# Mutating a minibinder against a LytTR-type domain

The target was the HTH LytTR-type domain-containing protein from Niastella yeongjuensis.

Target sequence: MHTLQGVIITKQSIGSVEAMLPKKLFVRTHRSFIVSINKIKSFTSELVETDKTDIPIGKLFRNGVMKVFTP

Starting binder: SNGSSKIRRIPIEVNIKADASLDDIRELFRIAGRRAYKEMLKGPDPEDAEVEFENKIILPSDKENPELRKLSKKDFEQMFLKGLVKTFMELQ

Folding the sequences together gives this model.
């Protein structure tokens, strides 16, 4: 490799990020999304509303989201 | 059914300069975290896909940067994870 640049590929799942975030501040809503609890304006069984966009709630994450608002 | 579990890969590229300090490298990974987060927000594919952040790291020659000689793939994985986490924390 004396003249070639090296390349390394690393990967991180969204689940690994979720595991590192404070549960008091963040909730996993979907396989594709983690949302700051402070940014949630309202929610239904299928989405959370934020100032910027509506974010879906996946079926497997529904109970976790509801638990944030109704302990 | 088989292979129905879908992955949404979010690719990021980091180019480490030959004269980069350890602090420079950490900052590059913080910036990579911000870019990955912005790509994630552009929306999922229509399917219920698990997000996986993928970081392609382009290295200079090992003999030109002694700080890089001491870093393993695991170290880069952790730096990327920390950059991602820091990005999410900033968006409080």

All structures and binding changes described here were predicted by computation, not observed in experiments.

## Trial 1: E50M and F80Y

E50M with F80Y underperformed the starting design in silico by a wide margin. On the binder's second strand, E50 had formed salt bridges with target R28 and R31 and rested against I14. Neutral methionine only grazed R31, so lost charge pairing was a plausible cost. In the third helix, tyrosine also loosened the contact F80 had made with target Q12.

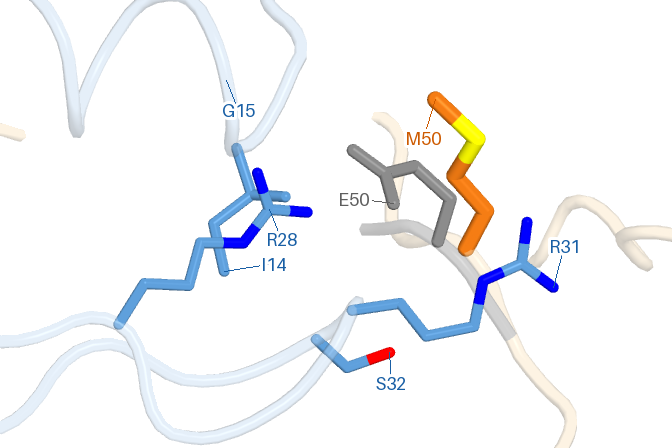
E50M near target I14, R28 and R31, with the old side chain gray, the new one orange and target residues blue. The close-ups each come from a single predicted structure, whose polar contacts are dashed; a bond that most other predictions lack is treated as absent in the text.

## Trial 2: E54M and K73I

Combining E54M and K73I also underperformed heavily in silico. Strand residue E54 had lain against target I9 and K11, whereas methionine only brushed V7, I8 and I9. Helix position 73 kept its contact with target I8. Removing an acid beside a target lysine may have contributed.

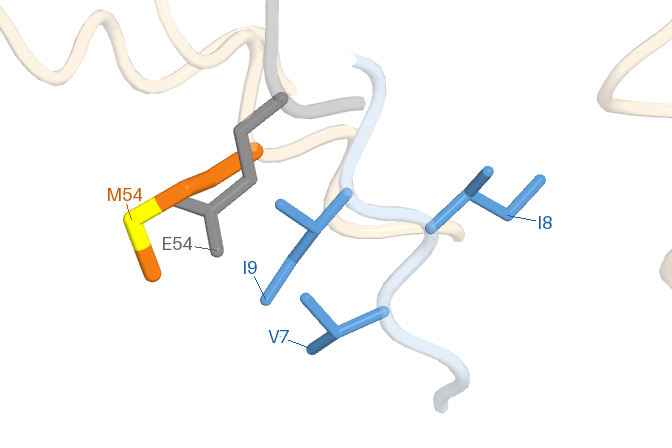
E54M beside target V7, I8 and I9, with the old binder laid onto the new pose.

## Trial 3: A49D and E54F

The A49D and E54F variant fell far behind the starting design in silico. A49 had hydrogen-bonded to target S32 through its backbone, and E54 had touched I9 and K11. The variant could not be placed reliably on the target, so no new contacts were available to explain the result.

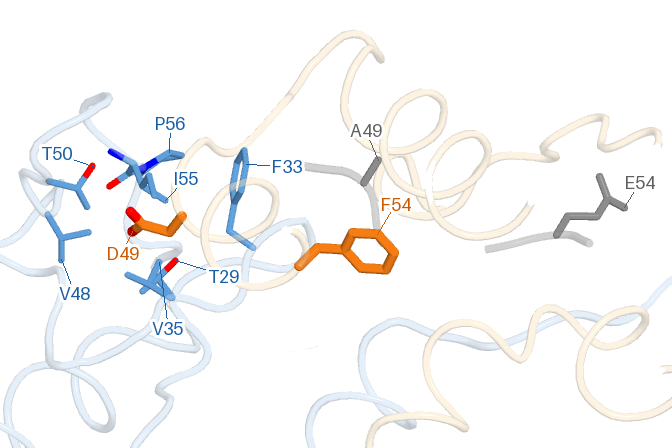
E54F and A49D laid onto the earlier design's pose, with target residues including T29, F33 and V35.

## Trial 4: K56H and M89Q

K56H together with M89Q underperformed in silico. The strand histidine touched target I9, where lysine had touched V7. In the third helix, M89 had nestled against target L21, P22 and F26, which glutamine scarcely reached. A polar amide probably suited this hydrophobic patch less well.

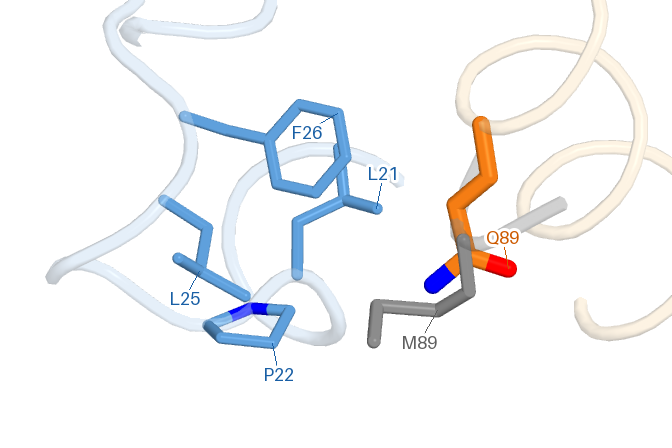
M89Q beside target L21, P22, L25 and F26.

## Trial 5: F53Q and E77M

With F53Q and E77M, the binder underperformed severely in silico. F53 had paired its backbone with target Q12 and set its ring against I14, while helix residue E77 had contacted T10 and Q12. No dependable bound structure emerged, leaving open whether the missing ring or the missing acid mattered more.

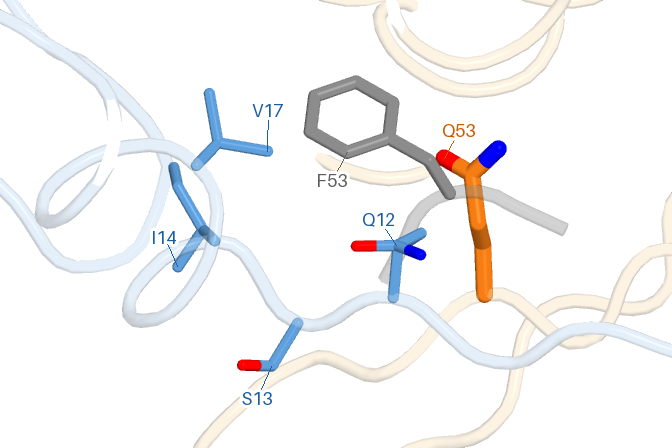
F53Q with target Q12, S13, I14 and V17.

## Trial 6: D45Y and I57V

D45Y plus I57V outperformed the starting design in silico and became the current lead. Loop residue D45 had made no lasting contact, but tyrosine lay against target S32 and F33 and formed a backbone hydrogen bond to H30. The smaller valine preserved both strand pairing and side-chain contact with target I8.

The surrounding interface rearranged as well. Binder R8 gained a hydrogen bond to target S32, and binder E47 bonded to R31 and the backbone of K59, while binder D48 and A49 lost their bonds to R31 and S32. The aromatic ring may have anchored the loop, although neither mutation was tested alone.

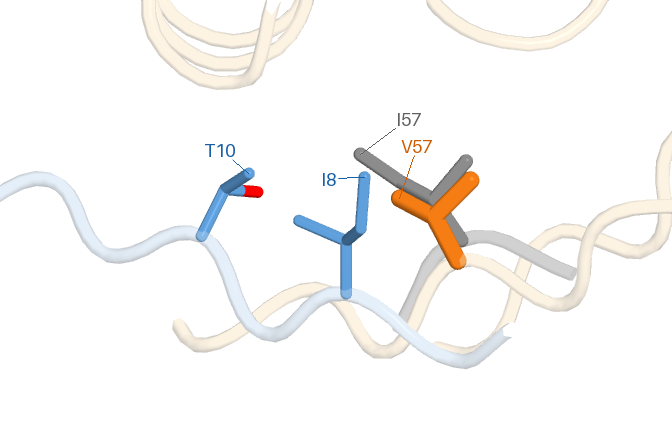
I57V beside target I8 and T10.

## Trial 7: E47D and A49V

Adding E47D and A49V produced a design that greatly underperformed the current lead in silico. The shorter loop acid kept its contacts with target R31, G58 and K59, and V49 gained a backbone bond to S32. The damage seemed indirect: binder E50 lost its salt bridge to target R31, R8 its bond to S32, and V51 its side-chain contact with I14.

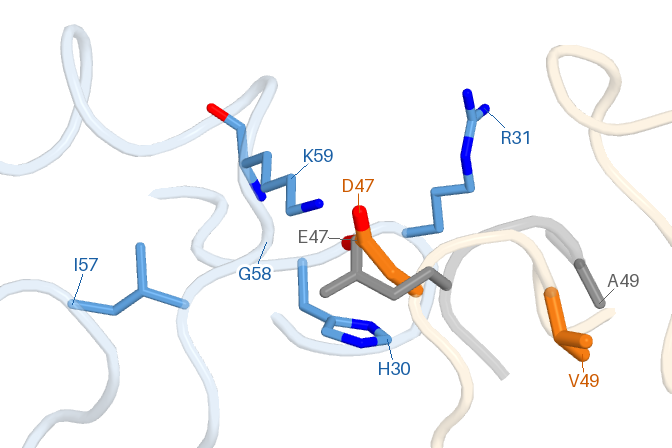
E47D and A49V with target H30, R31, I57, G58 and K59.

## Trial 8: P46W and L59N

P46W paired with L59N underperformed badly in silico. Loop proline had grazed target H30, and tryptophan found no stable partner. On the strand, asparagine retained backbone pairing with target G6 but gave up leucine's nonpolar contacts with G6 and I8. Binder R8 and E47 also lost their hydrogen bonds to the target, so either site could have been responsible.

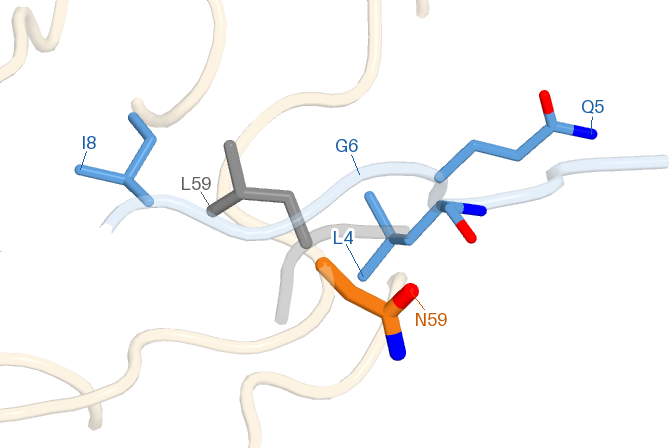
L59N beside target L4, Q5, G6 and I8.

## Trial 9: Y45K and S61P

The current lead outperformed the Y45K and S61P variant in silico. Lysine kept none of tyrosine's contacts with target H30, S32 and F33, and the hydrogen bonds from binder R8 and E47 disappeared too. Loop position 61 exchanged a faint touch on target Q5 for contact with T3, apparently too little to compensate.

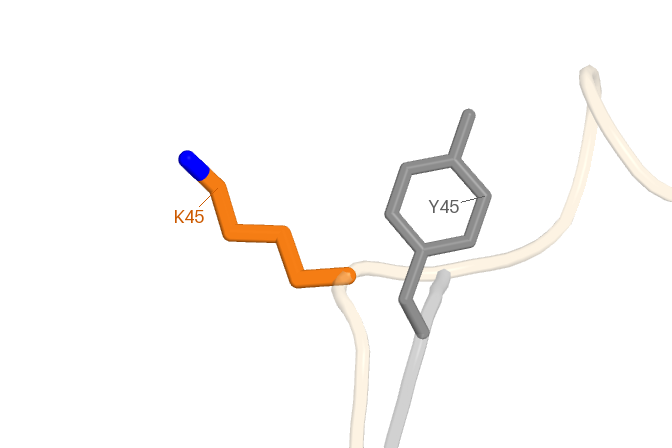
Y45K, with the old binder laid onto the new pose and no target residue close enough to draw.

## Trial 10: Y45D and F76L

Y45D with F76L underperformed by a large margin in silico. Helix position 76 still touched target I8 as leucine, but the restored aspartate had no steady partner, and binder R8 and E47 again lost their bonds. Both replacements of Y45 thus suggested that its ring organized this region, though each came with another mutation.

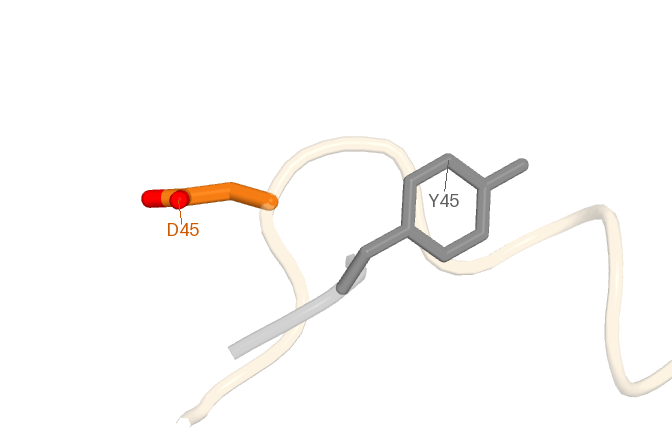
Y45D, with the old binder laid onto the new pose and no target residue within drawing range.

## Trial 11: E50M and F88M

In silico, E50M combined with F88M fell far short of the current lead. M50 touched target R31 but could not reproduce the salt bridges to R28 and R31, and binder V51 lost its backbone pairing with R31. In the helix, F88 had spanned target V17, L21 and I34, whereas methionine reached only I34. Charge pairing and hydrophobic coverage probably both suffered.

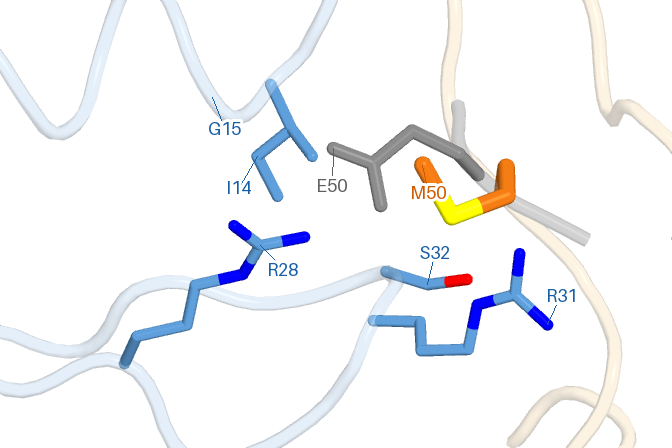
E50M with target I14, G15, R28, R31 and S32.

## Trial 12: V51I and P60E

V51I and P60E together underperformed sharply in silico. Isoleucine still contacted target I14 and S32 but lost valine's backbone pairing with R31, perhaps because its extra bulk shifted the strand. Loop position 60 went from skimming target Q5 and G6 to touching T3. Binder R8 and E47 lost their bonds to target S32 and K59, respectively.

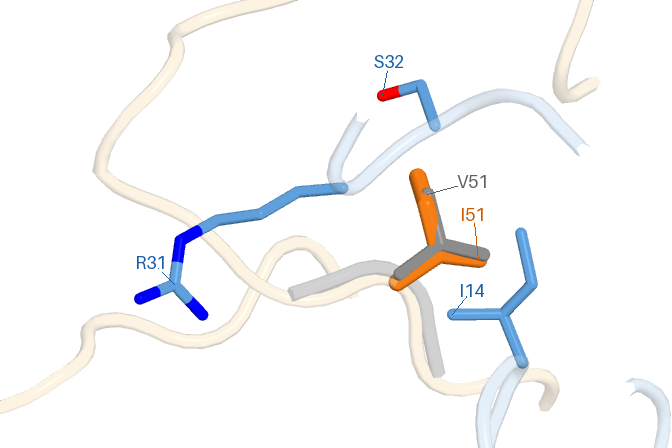
V51I beside target I14, R31 and S32.

## Trial 13: N55A and E77D

N55A with E77D outperformed the current lead in silico and replaced it, carrying D45Y and I57V along. Alanine kept the strand's backbone pairing with target T10, though another hydrogen bond to that residue was lost. From the helix, D77 hydrogen-bonded to T10, which glutamate had merely rested against, and retained its backbone bond to target Q12.

Binder F80 now also reached target T10, and binder E54 formed a salt bridge with K11. The two smaller side chains may have let strand and helix fit more closely around T10, but their contributions were not separated.

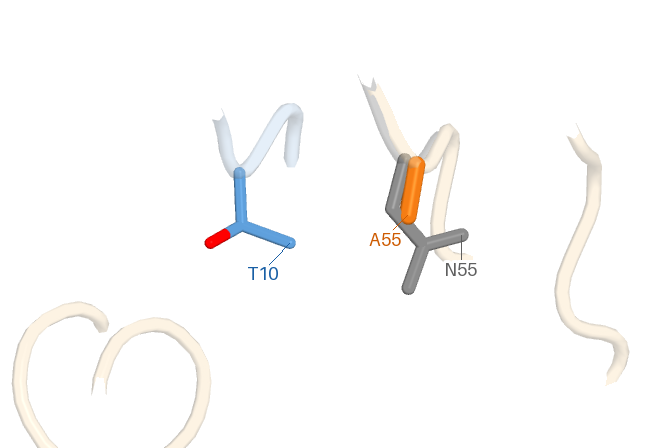
N55A beside target T10.

## Trial 14: E52Y and L59A

The E52Y and L59A variant substantially underperformed the current lead in silico. Tyrosine touched target S13, where the strand glutamate had touched K11. Alanine retained backbone pairing with target G6 and contacted Q5, but no longer reached I8. Binder V51 also lost its pairing with target R31. New contacts elsewhere apparently did not offset these losses.

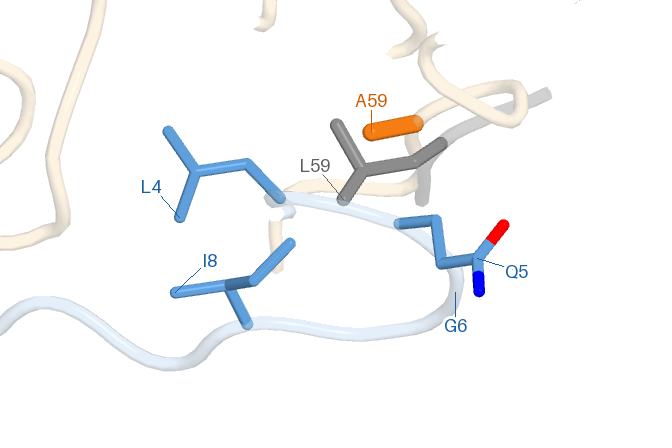
L59A with target L4, Q5, G6 and I8.

## Trial 15: R8N and E50Y

Introducing R8N and E50Y led to marked underperformance in silico. On the binder's first strand, asparagine lost arginine's hydrogen bond to target S32. Y50 lay against target R31 and hydrogen-bonded to it, but the salt bridges to R28 and R31 were gone. As with methionine, a neutral side chain seemed a poor substitute beside these arginines.

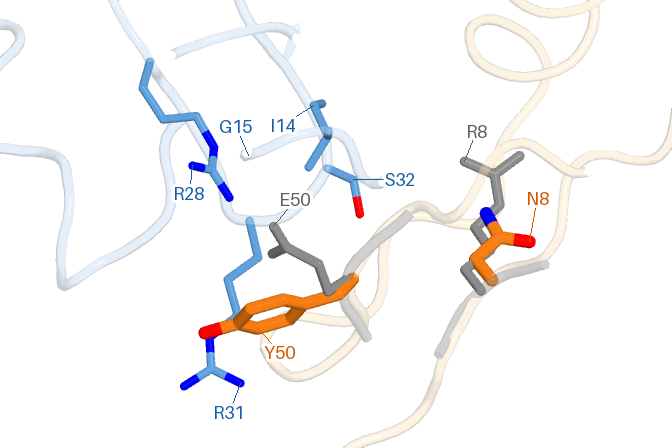
E50Y and R8N with target I14, G15, R28, R31 and S32.

## Trial 16: D48N and L59E

D48N plus L59E underperformed in silico. Loop position 48 only brushed target R31, before and after. Glutamate at 59 lost both the backbone pairing with target G6 and the side-chain contacts with G6 and I8, just grazing T3. Like asparagine and alanine, it seemed unable to replace leucine's hydrophobic reach.

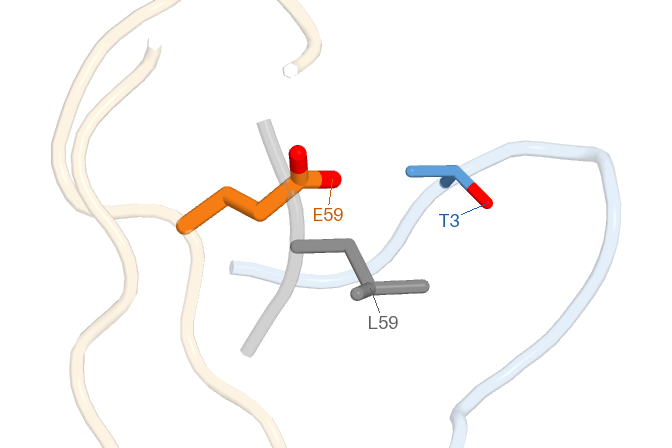
L59E near target T3, with the old binder laid onto the new pose.

## Trial 17: D48E and D77I

With D48E and D77I, the design underperformed the current lead considerably in silico. Position 48 remained at the fringe of target R31. Isoleucine touched target T10 and kept the backbone bond to Q12, but could not form aspartate's side-chain hydrogen bond to T10. Binder F80 also lost contact with T10, and Y45 with S32. A short polar group appeared to suit position 77 better.

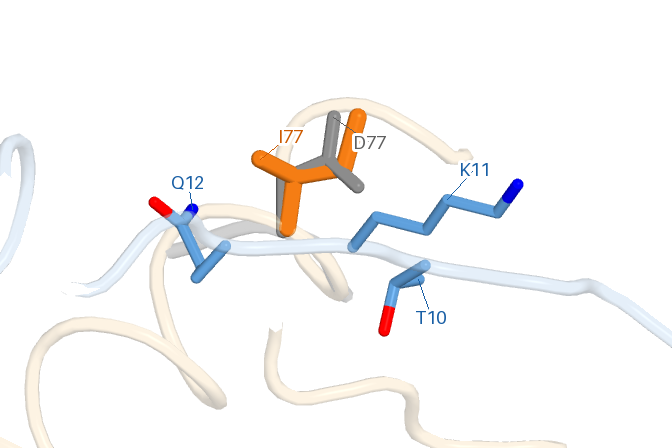
D77I beside target T10, K11 and Q12.

## What the target wants from a binder

The best design came from trial 13 and carried D45Y, N55A, I57V and E77D. It far outperformed the starting design in silico, and its interface was predicted with confidence.

Final binder: SNGSSKIRRIPIEVNIKADASLDDIRELFRIAGRRAYKEMLKGPYPEDAEVEFEAKVILPSDKENPELRKLSKKDFDQMFLKGLVKTFMELQ

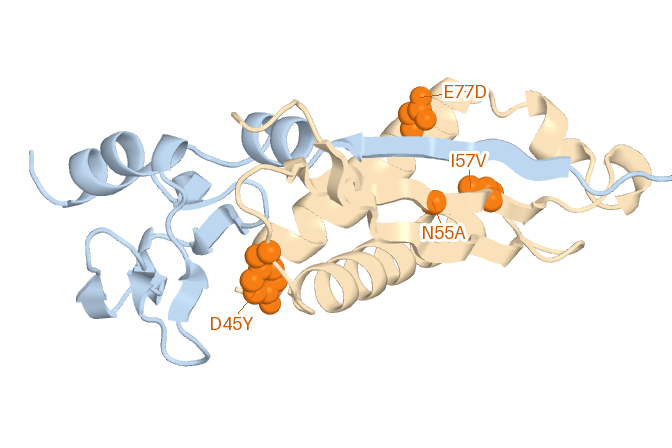
The final complex, with the target pale blue, the binder pale orange and side chains that differ from the start shown as orange spheres.

The predictions favored a binder strand whose backbone paired with target G6, I8, T10, Q12, I14 and R31 through positions 59, 57, 55, 53 and 51. The preferred side chains there were nonpolar: leucine at 59 and valine at 57 against target I8, a small alanine at 55, and phenylalanine at 53 and valine at 51 against I14. On the same strand, binder E50 complemented target R28 and R31, and binder E54 complemented K11.

In the third helix, the models favored a short hydrogen-bonding acid at 77 beside target T10. They also favored a hydrophobic face of binder L81, L84, V85, F88 and M89 over target V17, M20, L21, F26 and I34. In the loop, they favored an aromatic residue at 45 against target S32 and F33, accompanied by hydrogen bonds from binder R8 and E47.

The predictions argued against neutralizing binder E50 or E54, making 59 small or polar, enlarging 49 or 51, putting a nonpolar residue at 77, removing the rings at 45, 53 or 88, and making 89 polar. Because every trial changed two residues, these preferences remained inferences from paired mutations.